User: I have a minibinder design against the bacterial translational regulator CsrA.

Target: MLYLTRKVGESVVINDNIEVTVVEVRGKSVKLGFTFPADASVLRREIYERIQAENRAAAESSAHLVALGTNKKPS

Starting binder: GKKVYIDDPPLEEIEEPEVNLAILLDKDGLLQVAVGPPNSSRWRSVYFLKKDGIVYPFDDIDEANSLEEVEKNYLIRKEEYLKLIQ

This is the structural model for those sequences.
């Protein structure tokens, strides 16, 4: 476990490839921003599950995964 | 919350709060980022899985009242999410 403190606008880099930024703090609410490697694709969980089911039927096909935004955080 | 200064850099909001971050990542590629506001025992965790150059953000948000509970939630979520990537 890595434990640290950050202020608004500060970041931490994880495994040289994932950056977490504190975007906004309002009372007890915190908005985080996430940056992933430029060559990474980001998919929602439900899309991943559908692709696994479809890959069973069409494993030879060149399936293209949909990249989604990386800005997720509780607030 | 602190006052926001829009006109110039917000020097008058120098007292910006620090947030606590607890980060767990193991060899299976599950990332947990837990955030705790200052002066609070409450934590909220979000999860990401990186596999084969693809990042899967999960919509699940776990609340916890201690770092021990944050770690327990990580183990529970890891077991759940590893089934999805088999």
């Amino acid at each position: 476990m890595l434990y640290l403190t950050r202020k608004v606008g500060e970041s931490v880099v994880i495994n040289d490839n994932i950056e977490v930024t504190v975007v906004e703090v309002r009372g007890k609410s915190v908005k985080l921003g996430f940056t992933f490697p430029a060559d990474a694709s980001v998919l929602r969980r439900e899309i991943y599950e559908r692709i696994q089911a479809e890959n069973r039927a069409a494993a030879e096909s060149s399936a293209h995964l949909v990249a989604l935004g990386t800005n997720k955080k509780p607030s | 919350g602190k006052k926001v200064y829009i006109d110039d850099p917000p020097l008058e909001e120098i007292e910006e709060p620090e947030v606590n971050l607890a980060i767990l990542l193991d060899k299976d590629g599950l990332l947990q980022v837990a955030v705790g506001p200052p002066n609070s025992s409450r934590w909220r965790s979000v999860y990401f899985l990186k596999k084969d150059g693809i990042v899967y953000p999960f919509d699940d948000i776990d609340e916890a009242n201690s770092l021990e509970e944050v770690e327990k939630n990580y183990l529970i979520r890891k077991e759940e999410y590893l089934k999805l990537i088999q």

How does it sit?

Model: The structures and binding outcomes here all come from computation, not measurement. Binder Val19, Leu21 and Ile23 pair backbones with the target's first strand, while binder Gly53 and Val55 pair with the strand holding target Ser41 and Leu43. Binder Val33, Val46 and Phe48 cover target Phe34. Each variant is compared with the parent sequence, the best design so far.

User: Binder Leu24 rests on target Met1, and binder Phe58 on target Arg45. What verdict would you give L24A with F58P?

Model: Neutral; predicted binding is flat, so the parent stays. Ala24 only grazes target Met1 and Pro58 has no lasting contact, suggesting that neither original side chain is essential.

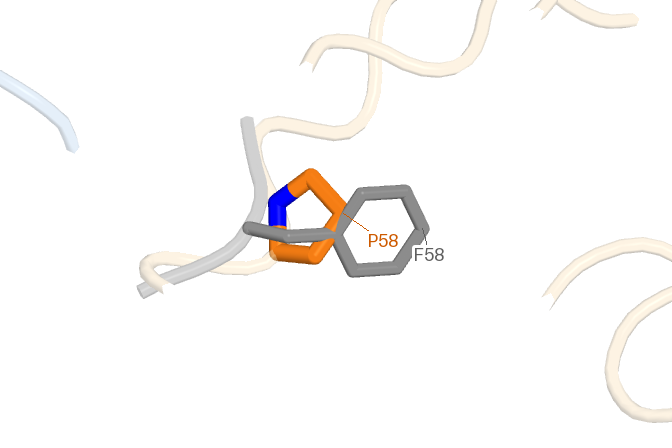
F58P, with the old side chain gray and the new orange; target residues, blue elsewhere, are too distant to draw. Throughout, dashed lines are the polar contacts of just the one model drawn; the text goes by what most predictions agree on, which may be fewer bonds.

User: Binder Val19 pairs with target Arg6 and touches target Val22 and Val25; binder Val46 meets target Phe34. Tell me whether V19Q with V46M affects binding.

Model: It seems to: predicted binding weakens sharply. No reliable pose emerges, so the new contacts are unknown. Polar glutamine may suit the target's valines poorly, or methionine may crowd its phenylalanine.

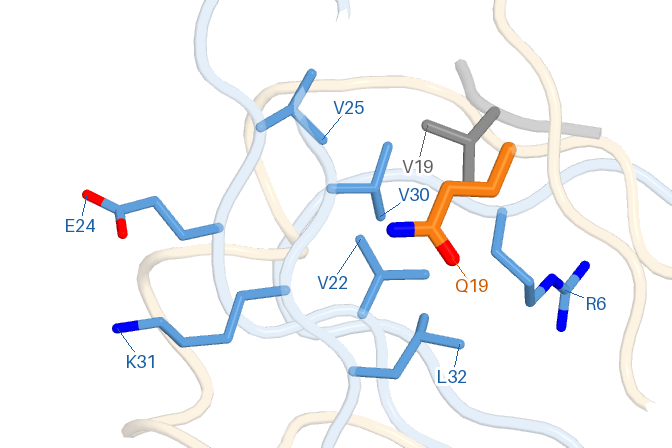
V19Q among target Arg6, Val22, Val25 and Leu32.

User: Binder loop residues Pro10 and Asp52 have no stable target contact. Would P10L with D52N bind weaker than the parent sequence, or stronger?

Model: Stronger, the prediction says, and both swaps carry forward. Leu10 lies against target Lys28 and Val30, while Asn52 stays free. The pose shifts: binder Leu31 reaches target Phe34, and binder Arg44 loses its hydrogen bond to target Lys28. Replacing proline may let the loop settle differently, though neither swap is tested alone.

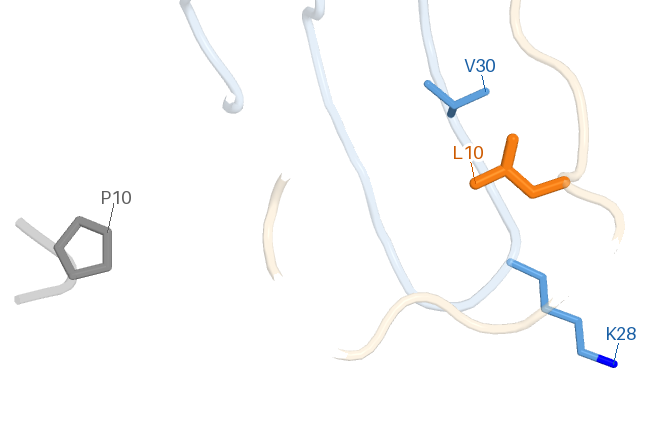
P10L beside target Lys28 and Val30.

User: Binder Asp7 touches target Lys31, and binder Phe48 covers target Phe34 and Phe36. With D7A and F48V, would you call the result stronger or weaker?

Model: Neither; it is modelled as comparable, and the parent stays. Ala7 pairs backbones with target Leu32. Val48 still reaches both rings, so a smaller hydrophobic side chain apparently suffices.

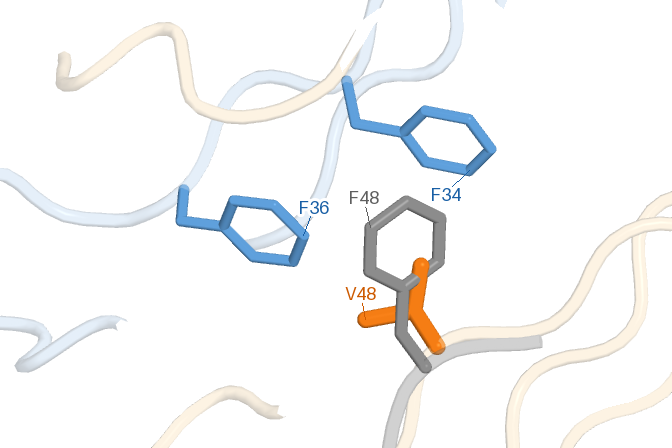
F48V against target Phe34 and Phe36.

User: Binder Leu21 pairs with target Leu4 and leans on target Arg6; binder Lys50 has no regular partner. Can I order L21M with K50R without losing binding?

Model: No, predicted binding drops steeply, with no dependable pose to inspect. Methionine may fit this paired strand less well than branched leucine, but the arginine could also be responsible.

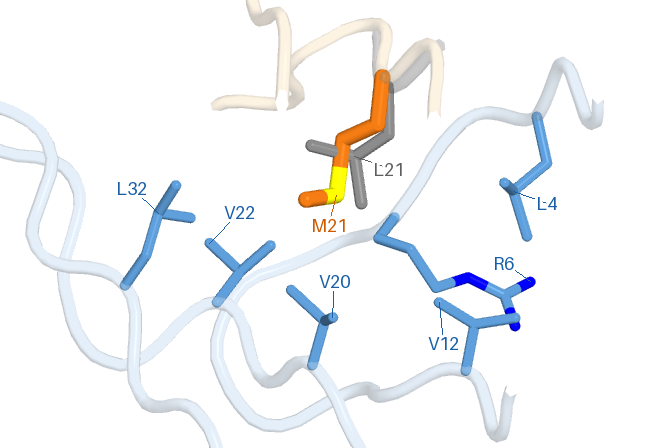
L21M among target Leu4, Arg6, Val12 and Val20.

User: Binder Asp8 pairs backbones with target Val30. Binder Ile14 does so with target Gly27 and touches target Val25. What is your verdict on D8I with I14N?

Model: Favourable; computed binding goes up, and this becomes the parent sequence. Both positions keep those contacts, and Ile8 adds packing against target Leu32. Trading a charge for a strand-favouring hydrophobic residue plausibly helps on this nonpolar surface, although Asn14 may contribute.

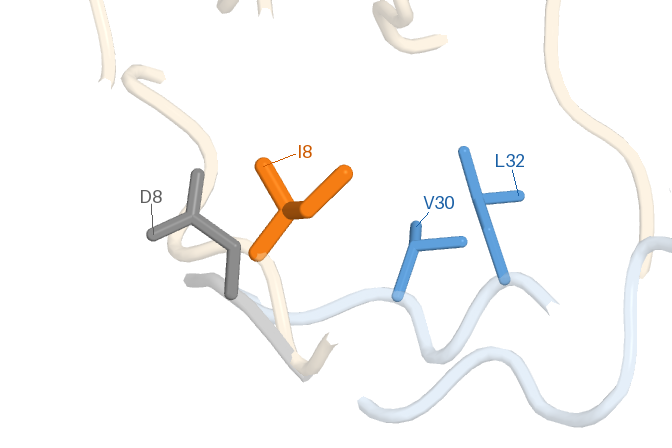
D8I beside target Val30 and Leu32.

User: Binder Gly1 skims the target around its Pro37. Binder Lys2 hydrogen-bonds to the backbones of target Phe36 and Ala40 and touches target Val42. Does G1L with K2F affect binding?

Model: It seems to: modelled binding weakens. Leu1 still only skims. Phe2 keeps the backbone pairing and meets target Phe36 and Ala67, but loses target Ala40 and Val42, while binder Val55 and Tyr56 lose contacts with target Leu43. Phenylalanine's inability to replace lysine's side-chain hydrogen bond may matter.

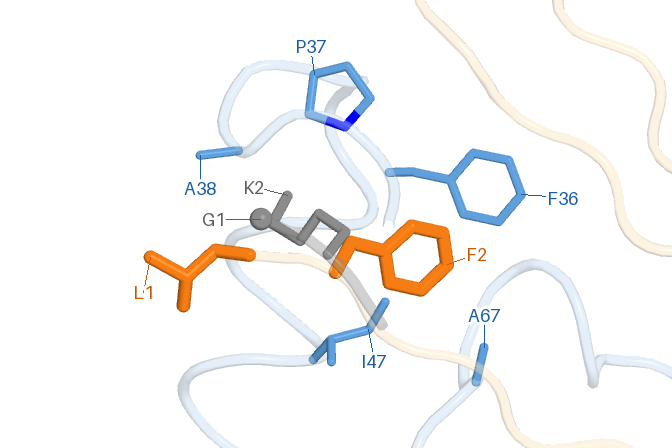
K2F and G1L near target Phe36, Pro37, Ala38 and Ala67.

User: Binder Glu13 lies against target Gly27 and Lys28, and binder Phe48 against target Phe34 and Phe36. Would the E13R, F48Y variant bind weaker or stronger?

Model: Probably neither; the predictions are roughly equal, and neither swap is kept. Both new residues retain the same partners, suggesting tolerance for the reversed charge and added hydroxyl.

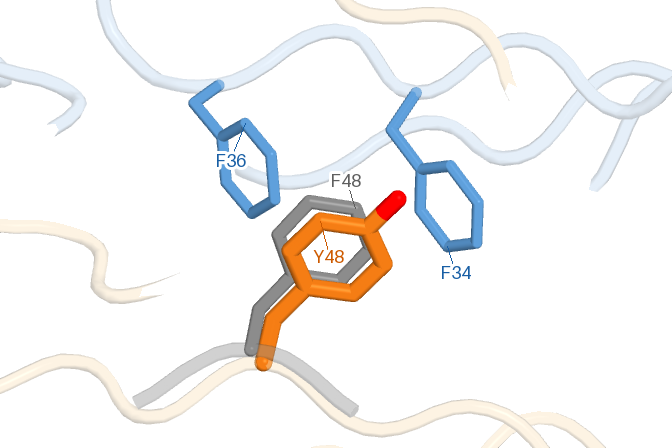
F48Y against target Phe34 and Phe36.

User: Binder Asn14 pairs with target Gly27 and touches target Val25; binder Ile54 sits on target Ser41 and Leu43. Would N14H with I54Q make a stronger or weaker binder?

Model: Weaker, as modelled. His14 keeps target Val25 but loses the backbone bond, and Gln54 hardly reaches either partner. A looser loop, lost hydrophobic packing or both could explain it.

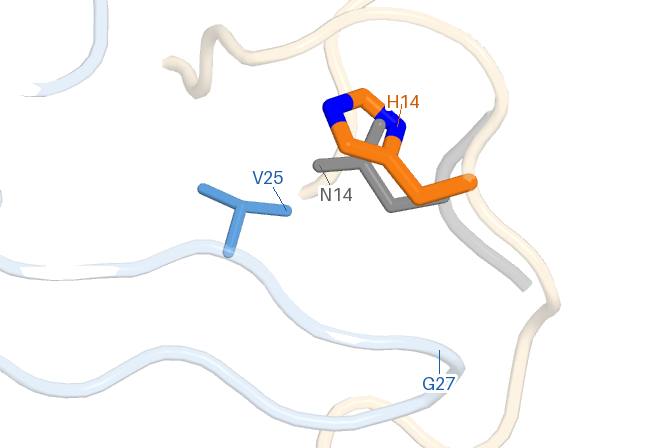
N14H near target Val25 and Gly27.

User: Binder Lys2 engages target Phe36, Ala40 and Val42, and binder Val33 nestles against target Val20 and Phe34. Can I order K2L with V33E without worrying about binding?

Model: No, binding is expected to fall heavily, and no trustworthy pose remains. Glutamate would probably bury a charge in a hydrophobic patch, while leucine cannot make lysine's side-chain hydrogen bond. Their effects cannot be separated.

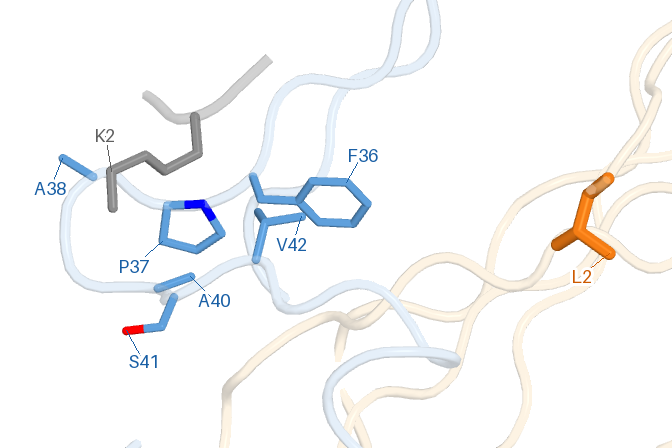
K2L near target Phe36, Ala38, Ala40 and Val42.

User: Binder Ser41 has no consistent contact, and binder Trp43 rests on target Tyr3. What verdict would you give S41K with W43F?

Model: Neutral; computed binding is flat, and the parent stands. Lys41 stays unengaged and Phe43 still meets the target's tyrosine, so the smaller ring seems sufficient.

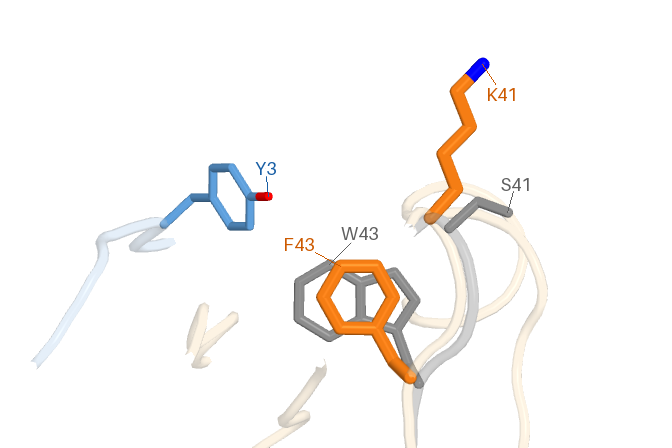
W43F and S41K, with target Tyr3.

User: Binder Ile6 pairs with target Leu32 and touches target Phe34. Binder Val55 pairs with target Ser41 and Leu43 and touches target Phe36 and Val42. Tell me whether I6Q with V55F affects binding.

Model: It seems to: predicted binding weakens. Gln6 retains its contacts. Phe55 keeps its backbone bonds and target Phe36, but trades target Val42 for Ile18 and Ala40, and binder Lys2 loses its bond to that alanine. The rigid ring may crowd this corner, or glutamine may be too polar for target Phe34.

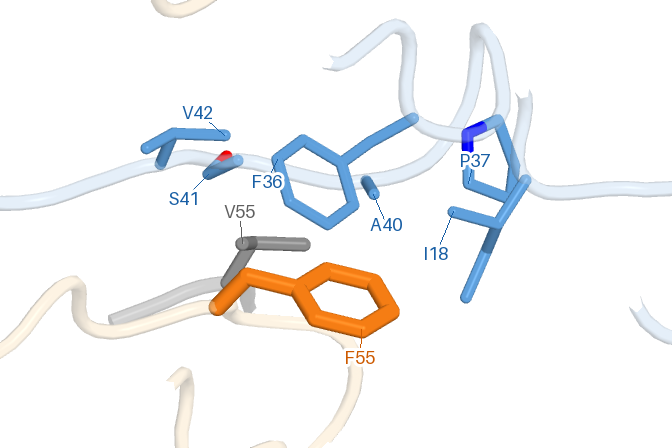
V55F among target Ile18, Phe36, Ala40 and Val42.

User: Binder Pro17 makes a backbone bond with target Val8, and binder Leu67 touches target Tyr3. Would P17K with L67I bind weaker or stronger?

Model: Probably neither; they are computed as roughly equal, so the parent stays. Lys17 keeps the bond, which presumably needs no particular side chain, and Ile67 touches target Met1 instead.

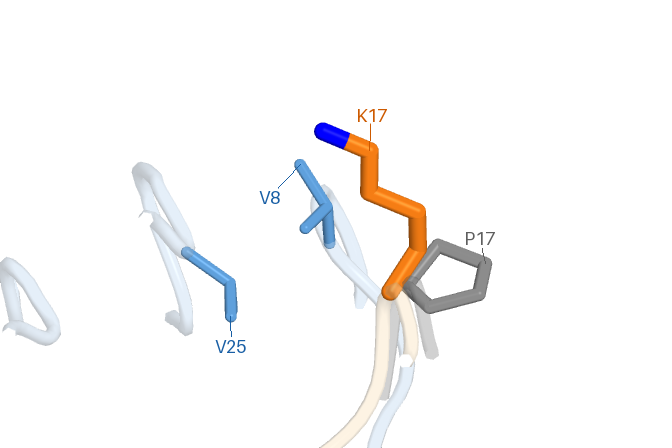
P17K near target Val8 and Val25.

User: Alongside their strand pairing, binder Ile8 touches target Leu32, and binder Val55 target Phe36 and Val42. Would you call I8V with V55M stronger or weaker?

Model: Neither; predicted binding is comparable, and the parent is unchanged. Both positions preserve their contacts. Valine resembles isoleucine, and flexible methionine may adapt where a phenyl ring cannot.

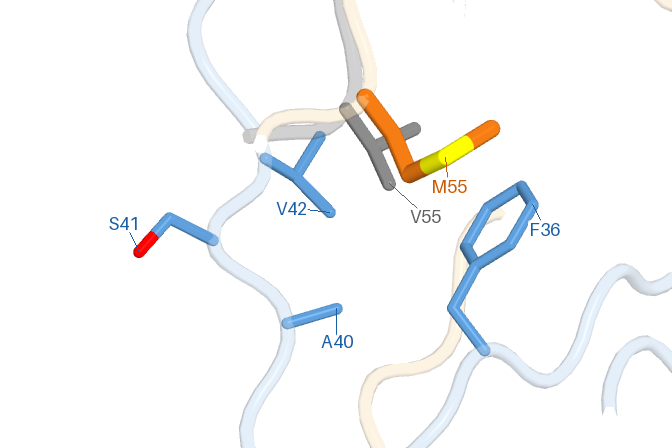
V55M beside target Phe36, Ala40, Ser41 and Val42.

User: Binder Lys50 lacks a lasting contact, and binder Pro57 sits against target Val42 and Arg44. Can I order K50M with P57V without losing binding?

Model: Yes, binding is predicted to improve, and both swaps join the parent sequence. Met50 reaches target Ile18 and Phe36, while Val57 touches target Leu43 and bonds to its backbone. Valine supplies the amide hydrogen that proline lacks, probably extending the strand pairing, and methionine adds hydrophobic cover. Either could drive the gain.

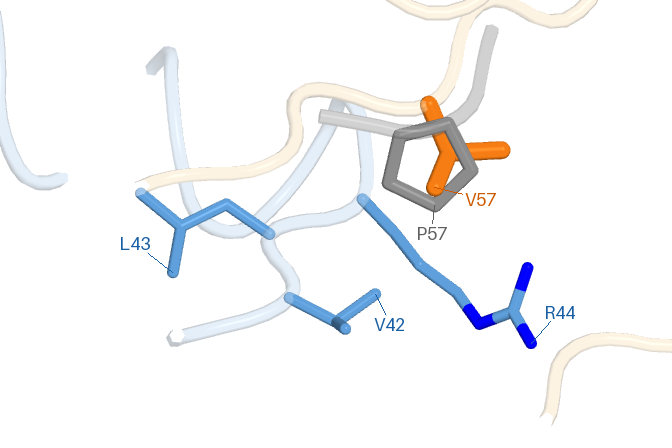
P57V beside target Val42, Leu43 and Arg44.

User: Binder Leu10 bonds to the backbone of target Lys28 and touches it and target Val30. Binder Ile85 touches and hydrogen-bonds to target Tyr48. What is your verdict on L10D with I85V?

Model: Neutral; modelled binding is flat, and neither swap is kept. Asp10 retains only the backbone bond, and Val85 disengages. Binder Leu11 now meets target Lys28 and Ser29, perhaps compensating.

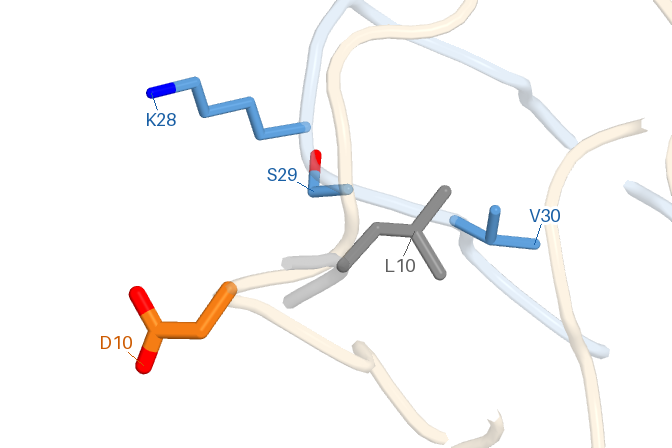
L10D near target Lys28, Ser29 and Val30.

User: Which design is best overall?

Model: The one carrying D8I, P10L, I14N, K50M, D52N and P57V, which is predicted to bind far better than the start.

Its sequence: GKKVYIDIPLLEENEEPEVNLAILLDKDGLLQVAVGPPNSSRWRSVYFLMKNGIVYVFDDIDEANSLEEVEKNYLIRKEEYLKLIQ

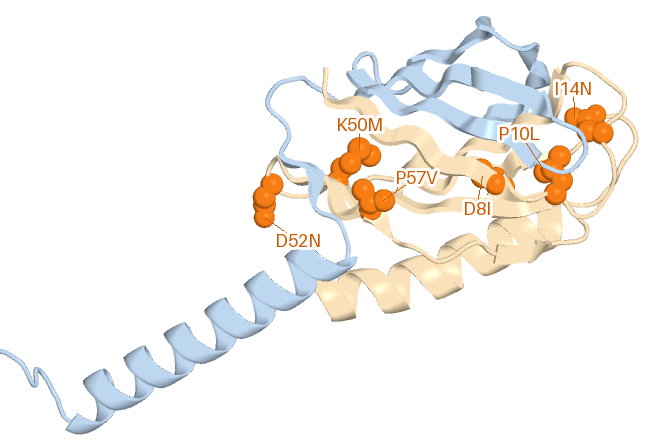
The whole complex, with the target pale blue, the binder pale orange and the changed side chains as orange spheres.

User: What does this target want from a binder?

Model: The predictions favour backbone pairing along the target's strands, backed by hydrophobic side chains. Binder positions 2 to 8, 19 to 23 and 53 to 57 carry that pairing. On the binder, the preferred choices are lysine at 2 for its hydrogen bond, branched aliphatic residues at 6, 8, 19, 21, 33, 54 and 57, methionine at 50, and valine or methionine at 55. Position 48 accepts phenylalanine, tyrosine or valine, while loop positions 13, 17 and 41 tolerate positive charge.

The predictions lean against proline at 10 or 57, charge at 8 or 33, glutamine at 6, 19 or 54, methionine at 21, hydrophobic replacements at 2 and a bulky ring at 55. Because every swap comes paired with another, each single-position preference remains an inference.